Side-chain changes in a nanobody modelled against a ribonuclease P protein

The target was the ribonuclease P protein component from Flavobacteriaceae.

Target sequence: MDQSLGIEQRLKNKILIGKLFSQGSSVSKYPLRLVYLKTEHNPETTIKVAVSVSKRSFKKAVDRNRIKRLIREVYRLNKILFTEQVAGESYAFIFLYTGREMPVFDELQNTLVKLSEKFKQQLNT

Starting nanobody, numbered sequentially rather than by an antibody scheme: EVQLVESGGRLVRTGGSLRLSCAASGRTDGILGMGWFRQAPGKEREVVAAIILILGSAWHADFVKGRFTISRDNAKNTVYLQMNSLKPEDTAVYYCAAKVFSEDLDRNIFYWGQGTQVTVSS

Predicted complex (target, then binder):
């Protein structure tokens, strides 16, 4: 659960994890970081998303799961900001929560908008 | 910055075992993952195993499945590669790598160890 939202495939996750380590890129806007990798084309899925929250920062699983659910909801409502930039290519995304306090929806949404602008800028380099 | 010091590479016979180690020092709080790559002469460098902190998991390439195991000693910022049932095809320079997000550069960068030679004889 806590290792992947939309990354449930057992064998594909193994290949993806290796490629994320070796070839993956990142953009950051506190308290979010996006780790991303262009993957083999899949017409059914443009972007697969996972969310991670540090056990060191949040020791209770219920708190980590609440943060993950909030980030997934903020992403779901704003995913067009990312999908329009990838033009039909397939990607794997991992959102990392790097904050030390429980987030609120509006702050995460503002952060995600800014993060999408960094993503766009990095793709155009 | 991050410094990586590798050790453990040597000559060993087919079927033998080795344990590689890599100690990380410096500013280690930004490490996203650590792992091992290898490069044989005339071939591209390839990822062997990684511990990916952002996913909380270890990963191993299929060509070493069941034979190699990556592990980490969090107290010492050290990763290990236990290599069993070695084959001549495993002969390569093995590099420890740390993937770090650089706030200054606003991107990921790799830090690399010096490499350690593993040679497997028949």

All structures and binding outcomes described here were predicted by computation, and none was measured in an experiment.

In the first step, L32→I/S57→K was predicted to be neutral for binding. It moved the branch point of a hydrophobic side chain in CDR1 and replaced a small hydroxyl residue in CDR2 with a long, positively charged one. Neither the starting design nor the variant could be placed reliably on the target, so there were no contacts to compare. The starting design remained the parent, the best design so far and the basis for the next step.

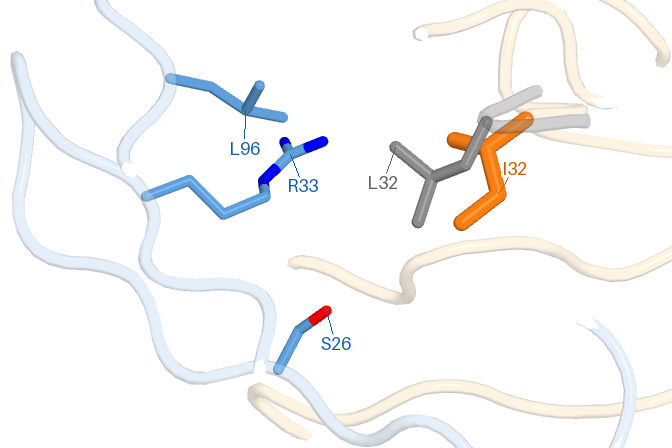
The L32→I site, with the old side chain in gray, the new one in orange, and target residues S26, R33 and L96 in blue. Each close-up shows one of several predicted models, with close polar atoms joined by dashes; some don't hold up in repeat predictions, and the text doesn't count them.

Benchmarked against the parent, the F101→H variant ranked higher for predicted binding. The nanobody now adopted a defined pose, in which H101 of CDR3 hydrogen-bonded to target S26 and lay against the strand residues S26, V27, S28 and R33. Histidine keeps a flat ring but adds polar nitrogens, which probably suited this largely polar patch better than phenylalanine did. The mutation was carried forward.

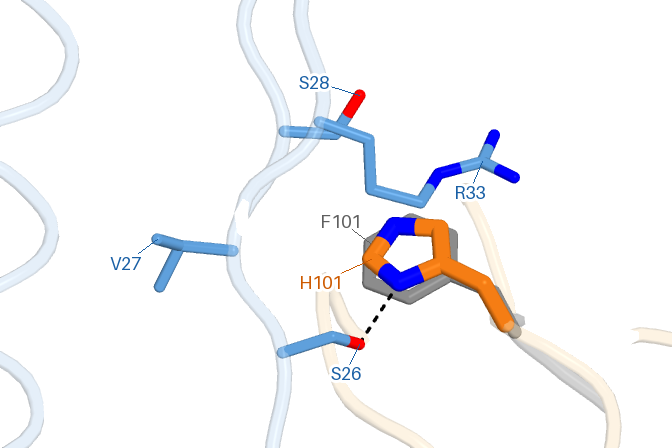
F101→H beside target residues S26, V27, S28 and R33.

Predicted binding after A50→S/G56→L was, tentatively, unchanged. In CDR2, residue 50 rested against F21 of a target helix whether it was alanine or serine, while residue 56 found no lasting partner as glycine or leucine. One mutation thus preserved a contact and the other added none, consistent with the even result. The parent was retained.

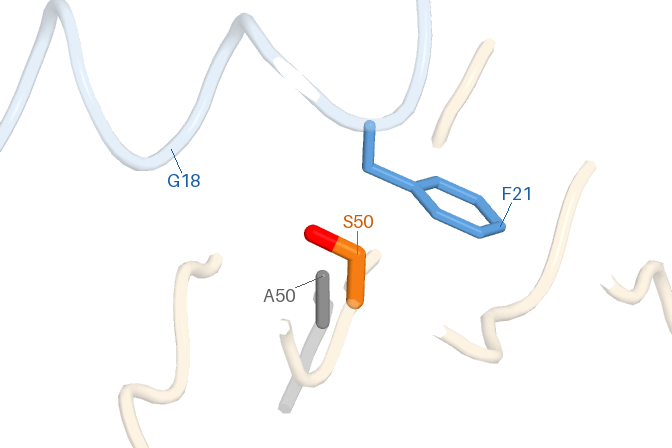
A50→S with target residues G18 and F21.

Relative to the parent, computed affinity decreased following A58→P/H101→F, and the pose became uncertain. Restoring phenylalanine removed the group that had hydrogen-bonded to target S26. Binder A58 had made no stable contact, but proline could have strained the CDR2 backbone, so the loss could not be assigned to the reversion alone.

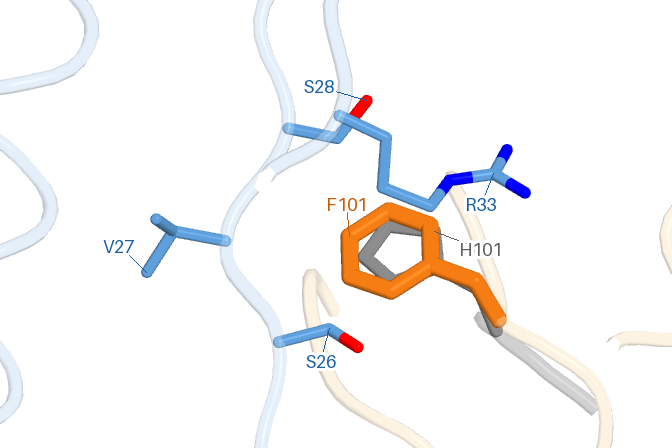
H101→F among target residues S26, V27, S28 and R33.

The G33→I/R107→Y change seemed to hurt modelled binding. In the parent, G33 of CDR1 only grazed target F21, and R107 of CDR3 only grazed target S26 and Q122; the variant had no dependable placement. Isoleucine may have crowded a site with room only for glycine, or the loss of arginine may have unsettled CDR3, but such faint contacts could not decide the matter.

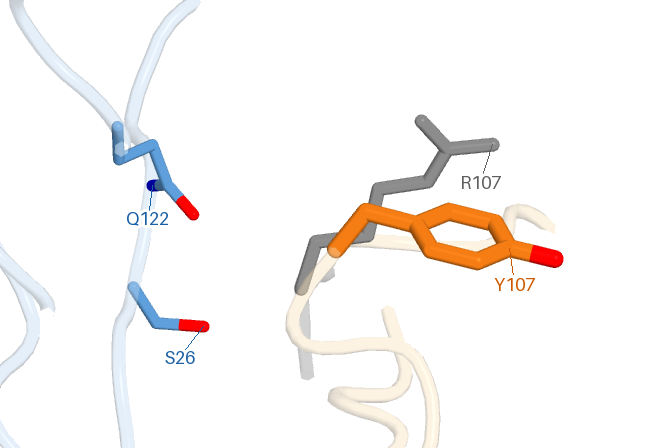
R107→Y near target residues S26 and Q122.

With G33→W/F110→V, binding was expected to be far poorer. F110 of CDR3 had packed against target F21 and S22, and valine offers less reach and no aromatic face. Tryptophan meanwhile put the largest side chain where there had been none, also close to target F21. Either could have spoiled the fit around that ring, and no reliable complex emerged.

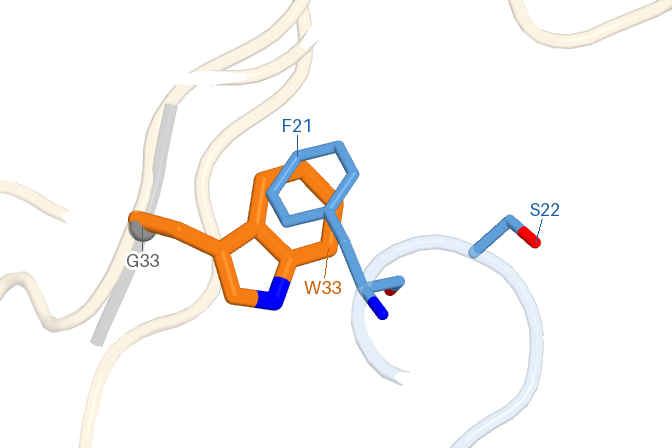
G33→W, overlaid on the parent's pose, with target residues F21 and S22.

L55→H was predicted to be unfavorable for binding. The CDR2 leucine had met I94 on a target strand, whereas the histidine variant lacked a defined pose. Since this mutation was made alone, it pointed directly to position 55, where a polar ring was probably a poor substitute in a contact between aliphatic side chains.

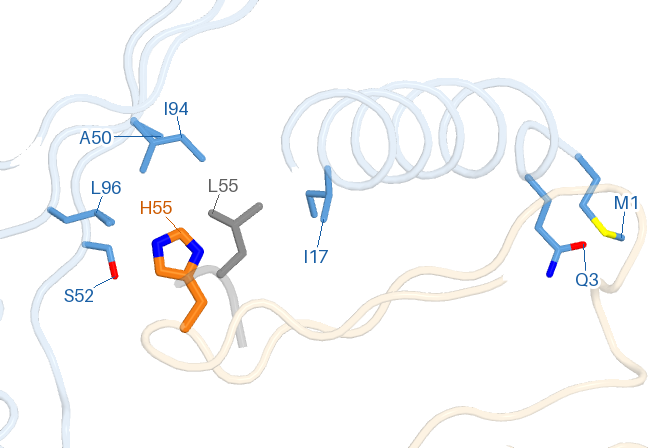
L55→H with surrounding target residues, including I17, S52, I94 and L96.

Set against the parent, the G56→I/D106→M variant ranked lower for computed binding. D106 of CDR3 had formed a salt bridge with target K118, hydrogen-bonded to the backbone of target S28 and packed against target V27, while its own backbone bonded to target Q122. Methionine cannot supply the carboxylate's interactions, a plausible reason why the pose was no longer secure. Binder G56 had no persistent contact, although an effect of isoleucine there was not excluded. The parent still carried only F101→H.

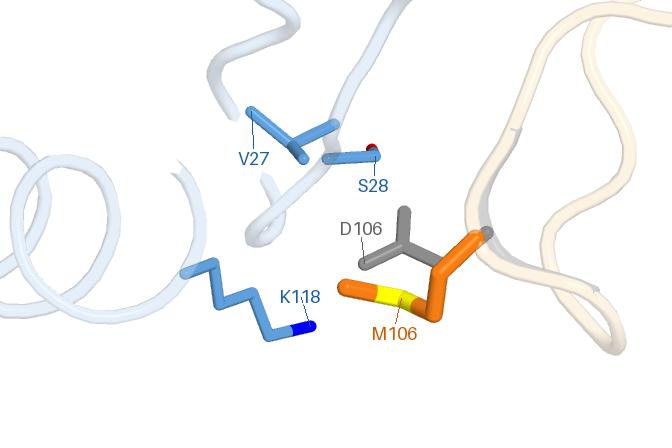
D106→M, superimposed on the parent's pose, with target residues V27, S28 and K118.

Modelled binding after L32→I/S57→A was, tentatively, improved. L32 had merely brushed target R33, V35 and L96, whereas I32 settled against V35. Likewise, the marginal contact of S57 with target I17 became proper packing with alanine. Both mutations appeared to tighten nonpolar contacts, but their shares were not separable: the earlier neutral test of I32 had included K57 and lacked H101. This variant became the parent.

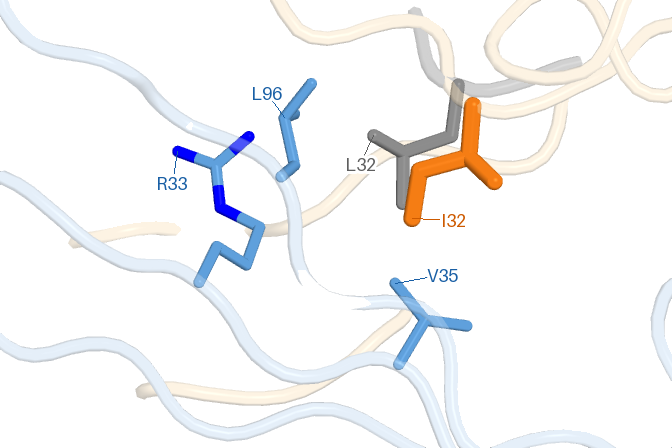
L32→I alongside target residues R33, V35 and L96.

Following K99→G, predicted affinity decreased sharply from that of the new parent. The CDR3 lysine had hydrogen-bonded to the backbone of target L20, F21 and G24 and had also lain against F21. With glycine, the nanobody could not be positioned with confidence. Removing the whole side chain probably left a gap beside target F21 and loosened the loop, though this step did not distinguish lost packing from lost hydrogen bonds.

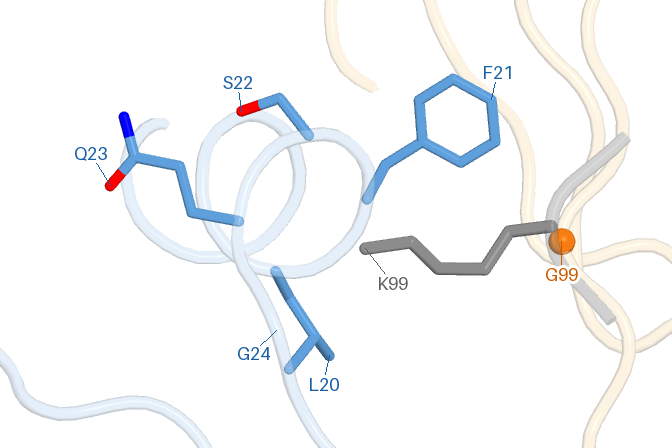
K99→G, placed on the parent's pose, with target residues L20 through G24.

The K99→L/I109→V change seemed to help predicted binding greatly. L99 gave up the lysine's hydrogen bonds but stayed against target F21, and binder framework residue V47 gained a contact with the same ring. Residue 109, also in CDR3, had no steady contact before or after. The hydrogen bonds were evidently dispensable here, and leucine may have completed a nonpolar pocket around F21 without the cost of burying a charge. An indirect contribution from V109 remained possible, and both mutations passed into the parent.

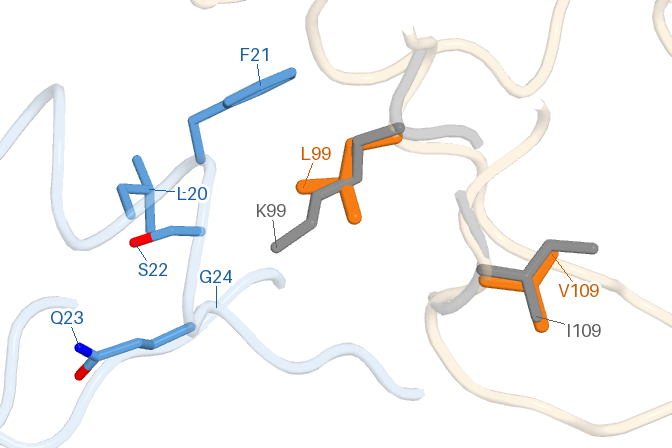
K99→L/I109→V with target residues L20, F21, S22, Q23 and G24.

Once R107→T was made, binding was expected to be much poorer. The arginine had touched target S26 and Q122 only lightly, yet the threonine variant had no well-defined pose. The contacts did not explain so large a loss; a role for arginine in shaping CDR3 was one possibility.

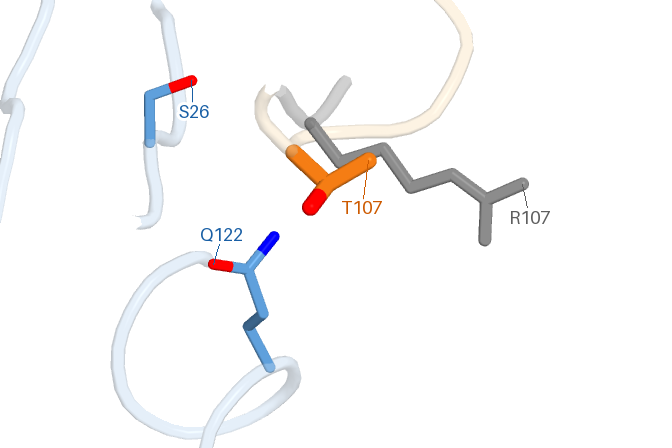
R107→T, overlaid on the parent's pose, near target residues S26 and Q122.

H101→F/E103→D was computed to be strongly unfavorable for binding. H101 had supplied its hydrogen bond to target S26 and its packing along the strand, and E103, nearby in CDR3, had formed a salt bridge with target R33. Phenylalanine cannot make that hydrogen bond, and aspartate keeps the charge but has a shorter reach. The pose was uncertain, as in every design containing F101, although either mutation could have contributed.

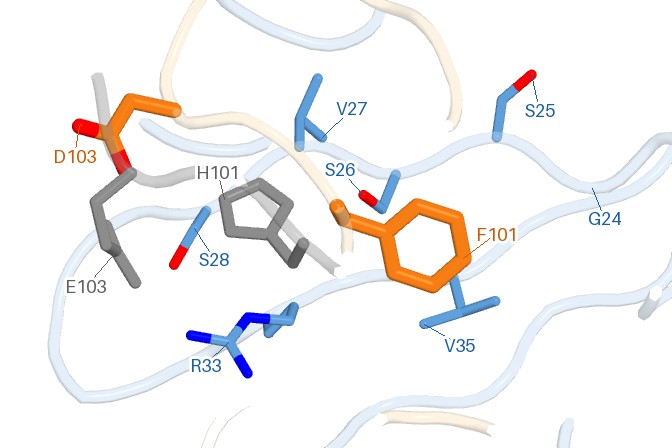
H101→F/E103→D, superimposed on the parent's pose, with target residues including S26, V27, S28 and R33.

Compared with the parent, the A97→W/D106→M variant ranked far lower for predicted binding and had no trustworthy placement. Methionine again removed the carboxylate that had engaged target K118 and the backbone of target S28. A97, at the base of CDR3, had been just within reach of target F21, and tryptophan may have overfilled that space. Because D106→M was never tested alone, its own cost remained an inference.

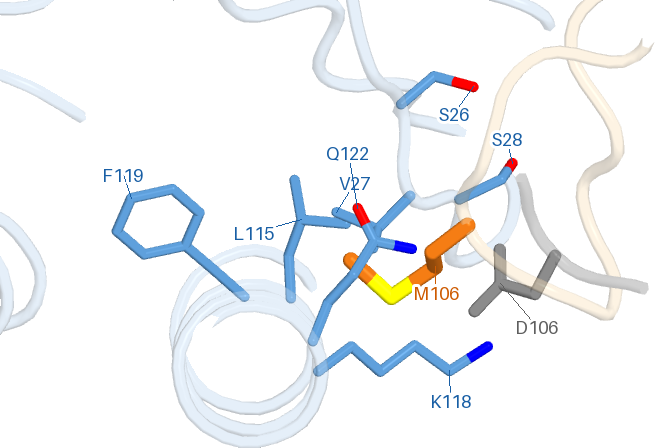
D106→M, placed on the parent's pose, with target residues including V27, S28, K118 and Q122.

Computed binding after L99→I/E103→Q was, tentatively, much reduced. Isoleucine branches closer to the backbone than leucine and may have fitted less well against target F21. Glutamine preserves the length of glutamate but lacks the charge for the salt bridge with target R33. The variant yielded no reliable pose, the two effects could not be separated, and the parent was kept.

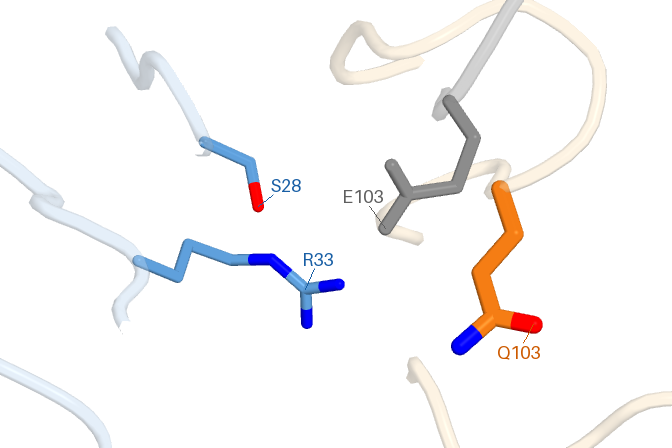
E103→Q, overlaid on the parent's pose, with target residues S28 and R33.

The best design overall was therefore L32→I/S57→A/K99→L/F101→H/I109→V. It ranked far above the starting nanobody for predicted binding, and its interface was modelled with confidence.

Final sequence: EVQLVESGGRLVRTGGSLRLSCAASGRTDGIIGMGWFRQAPGKEREVVAAIILILGAAWHADFVKGRFTISRDNAKNTVYLQMNSLKPEDTAVYYCAALVHSEDLDRNVFYWGQGTQVTVSS

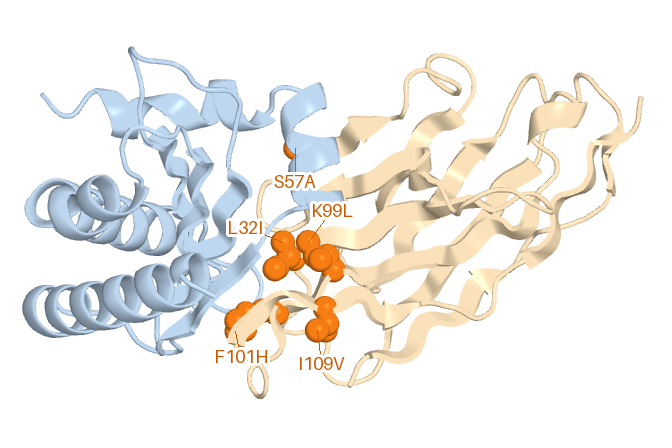
The whole final complex, with the target in pale blue, the binder in pale orange and the side chains that differ from the start as orange spheres.

Taken together, the predictions favored a binder that surrounded target F21 with nonpolar side chains, here F37 and V47 of the framework, A50 and I52 of CDR2, and L99 and F110 of CDR3. Serine also appeared tolerable at position 50. The hydrophobic surface continued through binder I32 on target V35, I54 on target V35, I94 and L96, and L55 on target I94. On the helical side, the small A57 met target K12 and I17, while the aromatic W59 covered target K14, I17 and G18.

Along target residues G24 to S28 and the neighboring basic side chains, the predictions favored a polar CDR3. This meant histidine at 101 for target S26, glutamate at 103 for target R33 and aspartate at 106 for target K118, although the acidic residues were altered only in paired mutations. Binder N108, never varied, added hydrogen bonds to target G24 and S26.

The clearest things to avoid, each isolated by a single mutation, were histidine at binder position 55, glycine at 99, phenylalanine at 101 and threonine in place of R107. Paired mutations argued less directly against bulk at 33 or 97, proline at 58, isoleucine at 99, valine at 110, shortening or neutralizing E103, and methionine at 106.